A valine on one strand of the transcription elongation factor GreB from Bermanella marks this binding site, a small hydrocarbon side chain amid arginines and glutamates. A helical minibinder of 77 residues is set against it. Every structure and binding effect described here comes from computation, not experiment.

Target: MWKWIGAFLLLSVWAVANDHESSVHLNMVHQLDPLIYDVKGMGQWQKGSRKGQIRLVLTRTEKQDGAFIQWVRWNKKGPVSVEYTTQIAELQTEGNFKVTFIRREVLNEHERRMVLGLENKHDKSIQRAYIWVTDMGTYRLEMKR

Starting binder: MEEDIYQILYGMGYTPDYIEMLIETIMYQASLDPELRRELERLVAAGRAAGEDEAAQEAVGKKFKAYLDKVFAAVRQ

Predicted structure:
């Protein structure tokens, strides 16, 4: 009888620990702002000993779509942190667009860009946005019909 | 075919994250240019034919690096 009590307690501890980790992941996803409708990885960055991920974040409200670039830092100890967030402001100031991700492109060892689709919500015309991620917090944008 | 390209690029020393972006770039350019598509197919076939032969794998890697320069040139247009 006591041998089975020991085995039951060990299995119960393992099940509780596994359920806790699943709940952390579920809660993390549940808390994601539902107005963030797309997230795309854009590779890694490194500046000295600091490193992490670059990502594109697309938002959509009833009024307007937005696009943002984040530099996320991976910390050896402690939580992942957002080092910088930059709005791609032209996509919200030069018109009202439905913004979609088209593709990522590699141009050489150091140069990458993203291609976004822009549909003008007023006249339905189509453009492409080409966005080069340069230094932390910066970008270059080219819009083409 | 993309698994074959992945293995070639991995053997050339690229990291998994970079390989994924390279494959996206390669496949897009090959969809636009039949000559880029045909050269890609020949390189994949050469990679398969190399099997476990390290010298043959290295030779494919060198040709694939030259191919990447063509792909990058196409992207810049």
């Amino acid at each position: 009888m006591w041998k089975w009590i020991g085995a039951f307690l060990l299995l119960s501890v393992w099940a509780v620990a596994n359920d806790h980790e699943s709940s952390v992941h579920l809660n993390m996803v549940h808390q994601l702002d539902p107005l963030i409708y797309d997230v795309k990885g854009m590779g890694q960055w490194q500046k000295g000993s600091r490193k992490g991920q670059i990502r594109l974040v697309l938002t959509r409200t009833e009024k307007q779509d937005g696009a943002f670039i984040q530099w996320v830092r991976w910390n050896k100890k402690g939580p992942v942190s957002v080092e910088y967030t930059t709005q791609i402001a032209e996509l919200q100031t030069e018109g009202n667009f439905k913004v979609t991700f088209i593709r990522r492109e590699v141009l050489n060892e150091h140069e990458r860009r993203m291609v976004l689709g822009l549909e003008n919500k007023h006249d339905k015309s189509i453009q492409r946005a080409y966005i080069w991620v340069t230094d932390m917090g910066t970008y270059r944008l080219e819009m083409k019909r | 075919m993309e698994e074959d390209i992945y293995q070639i690029l991995y053997g050339m020393g690229y990291t998994p994250d970079y390989i994924e972006m390279l494959i996206e770039t390669i496949m897009y350019q090959a969809s636009l240019d039949p000559e880029l598509r045909r050269e890609l197919e020949r390189l994949v076939a050469a990679g398969r034919a190399a099997g476990e032969d390290e010298a043959a794998q290295e030779a494919v890697g060198k040709k694939f690096k030259a191919y990447l320069d063509k792909v990058f040139a196409a992207v810049r247009q």

That valine is V106. The binder's Y18, L22 and F72 gather around it and T25 hydrogen-bonds to its backbone, while the binder's E24 and Y28 meet the target's R104 and R103. Each variant is made from, and compared with, the incumbent, the best design so far.

## Variant 1: Y18E and E24L

Y18E with E24L is predicted to bind far worse. In binder helix 2, Y18 lies against the target's V106 and R112, and E24 forms a salt bridge with R104. The variant has no dependable pose. Putting charge beside the valine and removing it beside R104 could each be responsible.

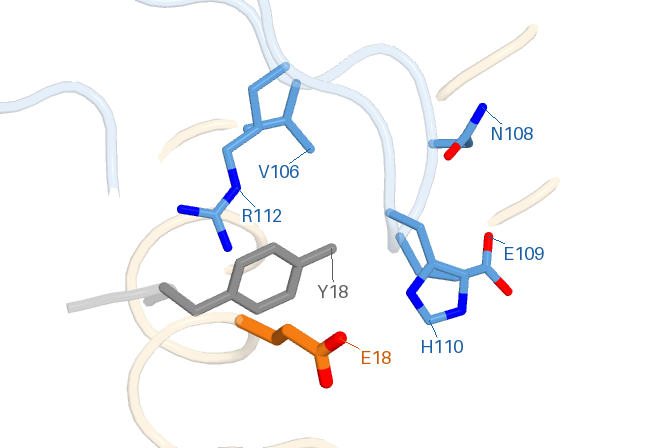
Y18E near target V106, E109 and R112, with the old side chain gray, the new one orange and target residues blue. Each close-up shows one of several predicted models, with close polar atoms joined by dashes; the text goes by what most predictions agree on, which may be fewer bonds.

## Variant 2: Y28A

Y28A is expected to reduce affinity sharply. The tyrosine, further along helix 2, rests against the target's R103, and with alanine no clear binding mode emerges. A methyl group probably cannot replace the ring's contact with the arginine.

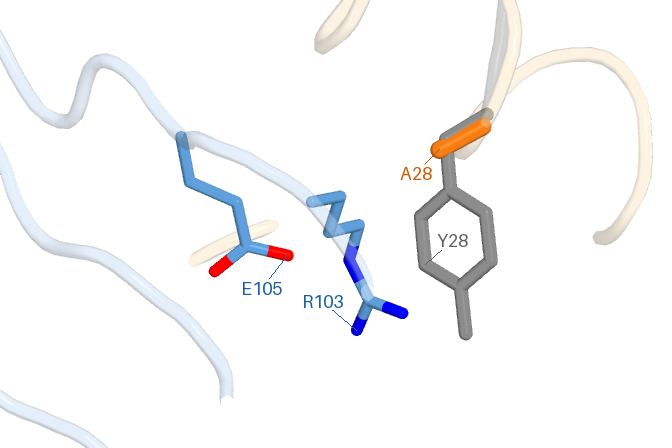
Y28A with target R103 and E105.

## Variant 3: F72I

F72I is computed to be unfavorable. From helix 4, the phenylalanine covers the target's V106, L107 and N108, whereas the isoleucine variant cannot be placed reliably. Both residues are hydrophobic, so size or shape seems to matter.

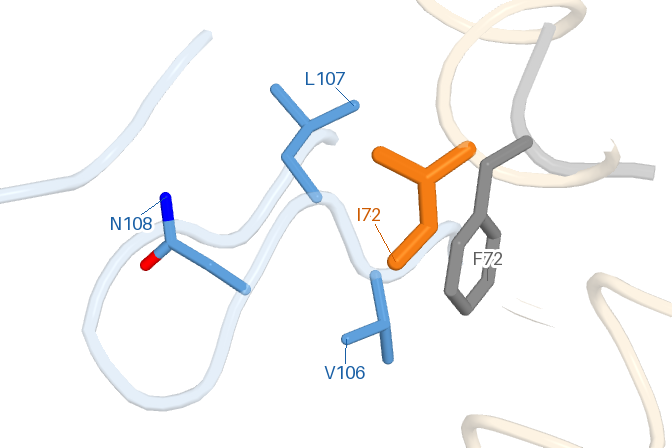
F72I with target V106, L107 and N108.

## Variant 4: M21I

With M21I, predicted affinity is about the same. The helix 2 methionine touches the target's M42, R104 and R112; isoleucine keeps R104 and exchanges the others for E105 and V106. The binder's Y14 also gains a hydrogen bond to E109. Gains and losses apparently balance, and the incumbent stays.

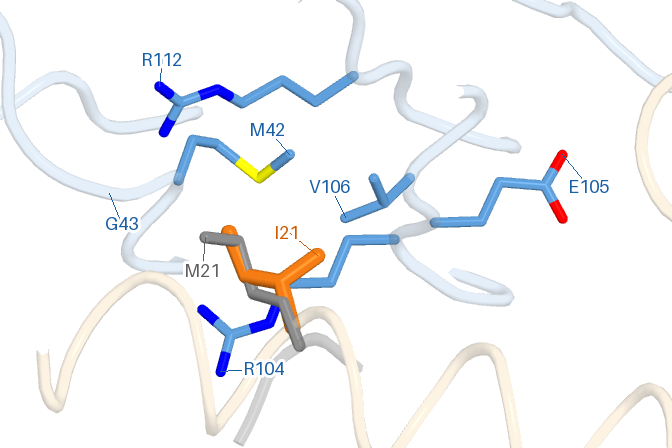
M21I with target M42, R104, E105, V106 and R112.

## Variant 5: I23L and E41L

The pair I23L and E41L is computed to be roughly neutral. Neither binder position, in helices 2 and 3 respectively, contacts the target steadily before or after, which fits the result. Neither change is kept.

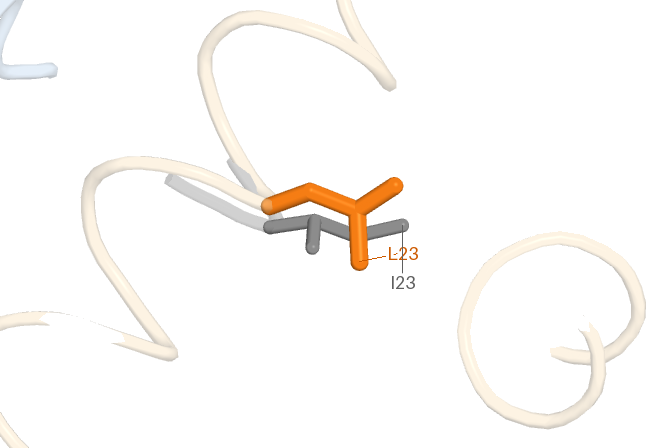
I23L, with no target residue close enough to draw.

## Variant 6: Y28R and V75A

Y28R with V75A leaves expected affinity much as it was. R28 still lies against the target's R103, though now close to the like charges of R103 and R128. In helix 4, V75 touches the target's E105 and L107, while A75 instead makes a backbone hydrogen bond to R113. Arginine's length may preserve contact that alanine could not, or new hydrogen bonds, including Y14 to E109, may offset a cost. The incumbent stands.

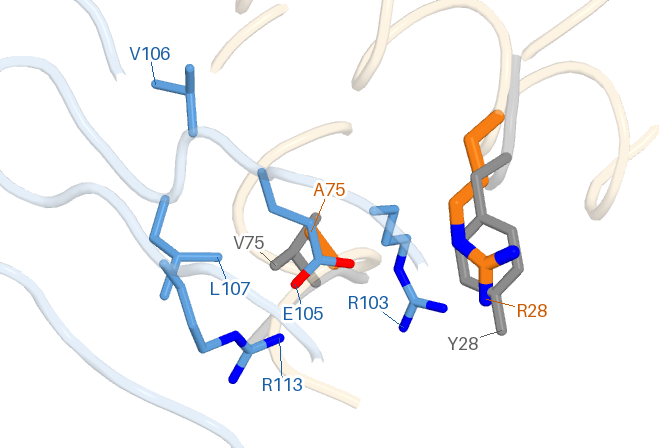
V75A and Y28R with target R103, E105, L107 and R113.

## Variant 7: Y18M

Y18M is expected to enhance affinity. Methionine keeps the tyrosine's contact with the target's V106 but gives up R112. Meanwhile the binder's Y14 touches and hydrogen-bonds to E109, and E24 settles against R104. A flexible nonpolar chain may suit the valine while letting its neighbors seat better. This variant becomes the incumbent.

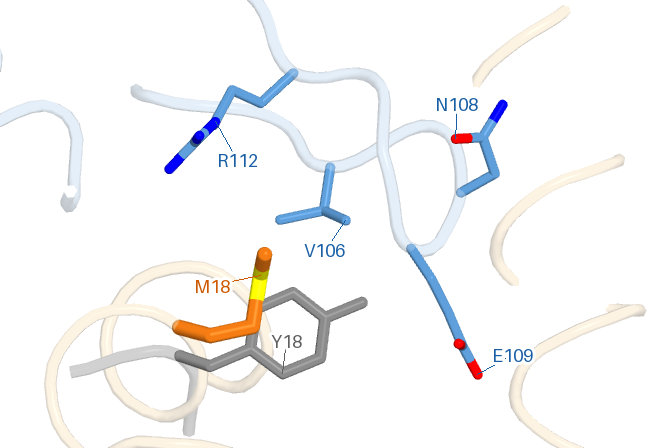
Y18M with target V106, N108, E109 and R112.

## Variant 8: E20W and F72H

Together, E20W and F72H are computed to be strongly unfavorable. E20, in helix 2, only grazes the target's R104, whereas F72 spans V106 to N108. No trustworthy pose results. A smaller, polar ring at 72 is a plausible cause, but the bulky tryptophan may contribute.

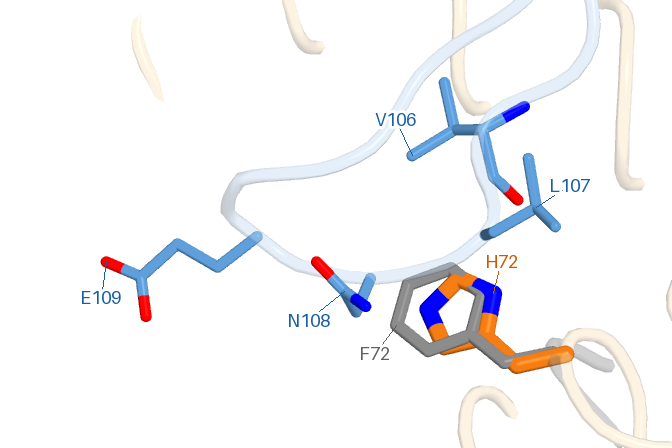
F72H with target V106, L107, N108 and E109.

## Variant 9: D17E and E24R

The variant carrying D17E and E24R is predicted to bind much worse. D17, in helix 2, hydrogen-bonds to the target's Q44, and E24 holds R104 by a salt bridge and a hydrogen bond to its backbone. The variant's position on the target is uncertain. An arginine facing R104 would turn attraction into repulsion, although lengthening residue 17 may also hurt.

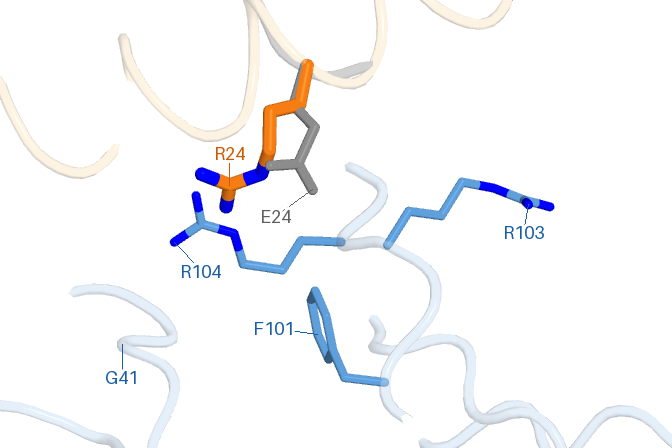
E24R, with the variant laid onto the earlier design's pose, near target F101, R103 and R104.

## Variant 10: F72Q

A large reduction in affinity is expected from F72Q. The phenylalanine's fit over the target's V106, L107 and N108 gives way to no well-defined complex. A polar amide is probably poor cover for valine and leucine.

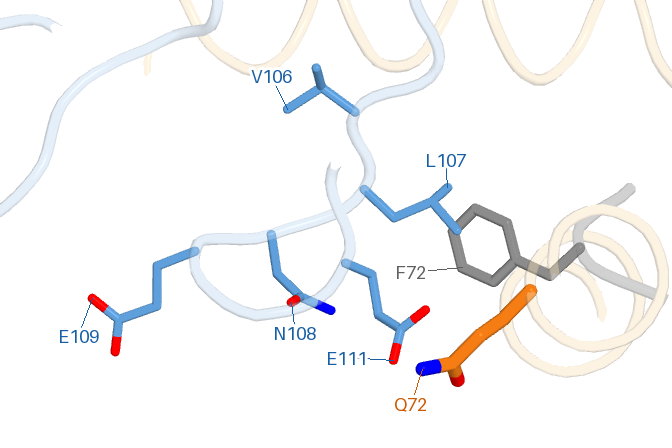
F72Q with target V106, L107 and N108.

## Variant 11: M21W and A55K

M21W with A55K is predicted to bind far better. Tryptophan retains methionine's contacts with the target's M42, R104 and R112 and extends to E105, V106, R113 and M114. The binder's D17 gains a salt bridge with R112 and M18 reaches the same arginine, while R76 loses its salt bridge with E111 and its packing against L107.

The broad indole suits a surface of methionines, valine and arginine stems. Position 55, in helix 4, has no steady target contact as either residue, so tryptophan is the likelier cause, but it is not tested alone. Both changes pass into the new incumbent.

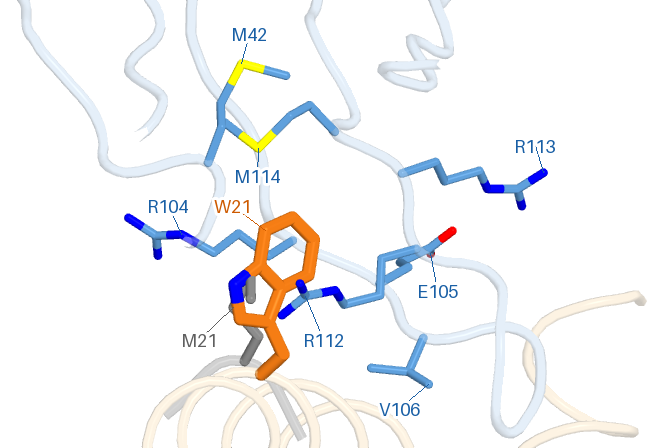
M21W with target M42, R104, V106, R112 and M114.

## Variant 12: V75F

V75F makes little difference to predicted affinity. Phenylalanine keeps valine's contact with the target's E105 and adds L107, but the binder's R76 loses its hydrogen bond to the L107 backbone. The trade appears even, and valine is retained.

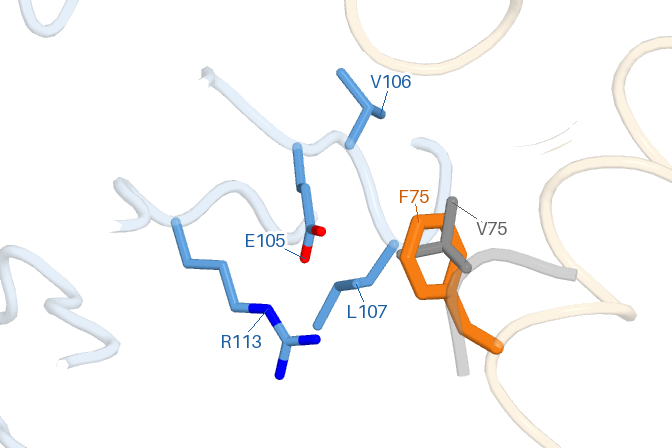
V75F with target E105, L107 and R113.

## Variant 13: L22H

L22H is computed to be highly unfavorable. Both side chains touch the target's V106 from helix 2, and only the contact of the binder's D17 with Q44 lapses. That hardly explains so large an effect; a polar ring may be costly to bury beside the valine.

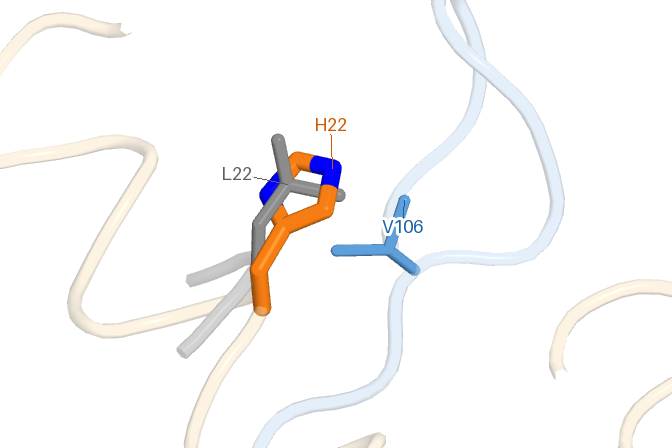
L22H with target V106.

## Variant 14: E24S and F72L

E24S and F72L together are expected to reduce affinity. Serine keeps the hydrogen bond to the target's R104 backbone but loses the salt bridge. Leucine reaches V106 and N108 but not L107, and the binder's Y14 lets go of E109. Either change could account for the decline.

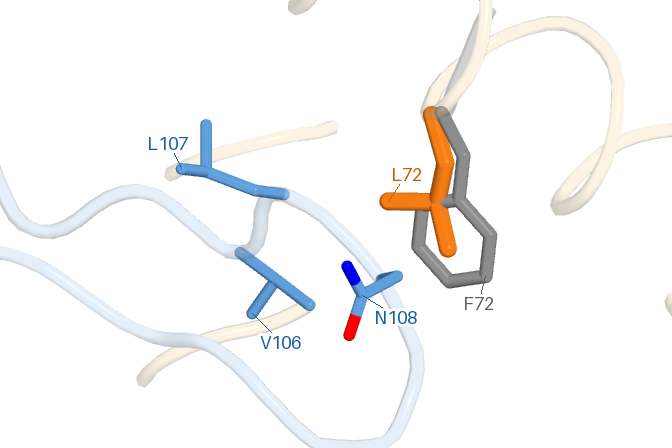
F72L, with the old binder laid onto the new pose, near target V106, L107 and N108.

## Variant 15: L22F and F72L

Combining L22F with F72L gives a design predicted to bind far worse. F22 still touches the target's V106, and L72 here spans V106 to N108, though the binder's V75 leaves E105 and D17 loses some contact with Q44. These modest shifts do not readily explain the result. As with histidine, a ring may fit poorly at 22, but the two changes cannot be separated.

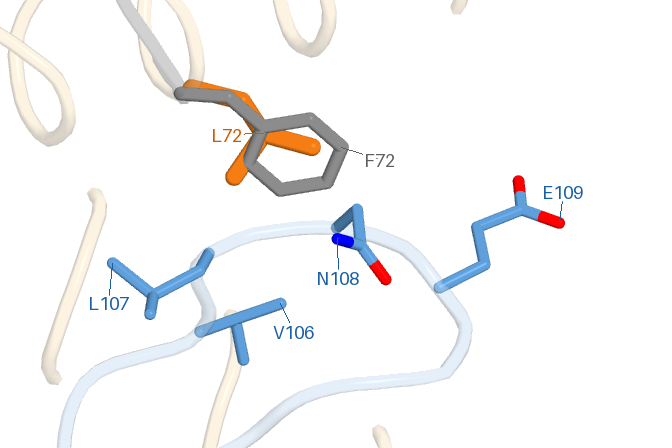
F72L with target V106, L107, N108 and E109.

## Variant 16: Y28D

Y28D is computed to be unfavorable. The tyrosine lies along the target's R103 and hydrogen-bonds to it. Aspartate keeps contact and forms a salt bridge, but sits close to the negative E105, which the binder's W21 no longer touches. Reach seems to count for more here than opposite charge.

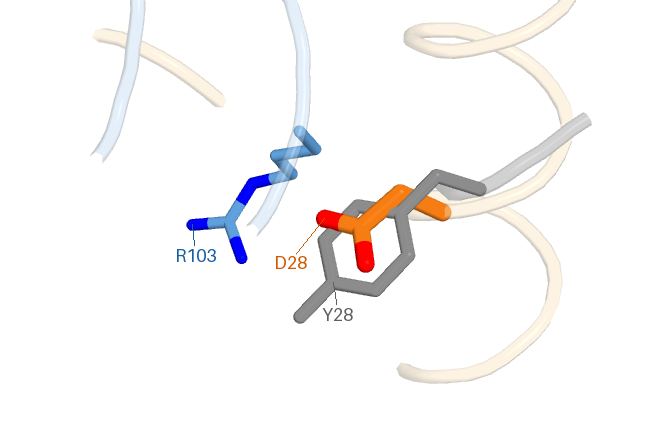
Y28D with target R103.

## The resulting design

The best design overall is variant 11, carrying Y18M, M21W and A55K. It is predicted to bind far better than the starting binder, with a confidently modelled interface.

Final binder: MEEDIYQILYGMGYTPDMIEWLIETIMYQASLDPELRRELERLVAAGRAAGEDEKAQEAVGKKFKAYLDKVFAAVRQ

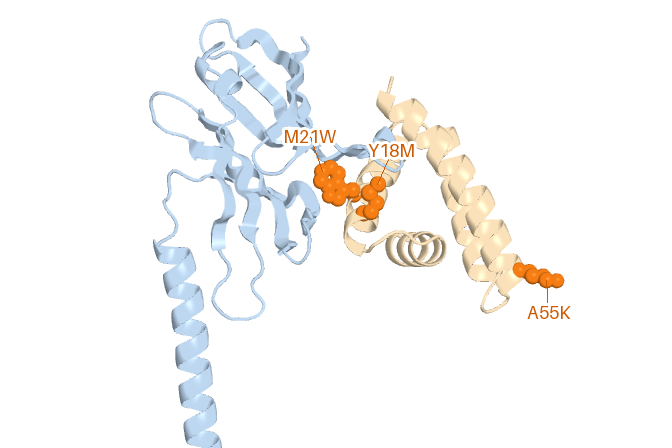
The final complex, with the target pale blue, the binder pale orange and the side chains that differ from the start as orange spheres.

## What this target asks of a binder

The predictions favor nonpolar cover around the target's V106: methionine rather than tyrosine at binder position 18, leucine at 22 and phenylalanine at 72. They favor the design with tryptophan at 21, spreading from the target's M42 across V106 to M114.

Around this center, the favored design pairs the binder's D17 with the target's R112, E24 with R104, Y28 with R103, and Y14 and K65 with E109. The binder's T25 and R76 hydrogen-bond to the backbone of V106 and L107. Y14, T25, K65 and R76 are never varied, so their importance is untested. Position 75 appears tolerant.

The predictions discourage rings at 22, short side chains at 28 and every replacement tried at 72. Variants lacking the acid at 24 also fare worse, though each carries a second change.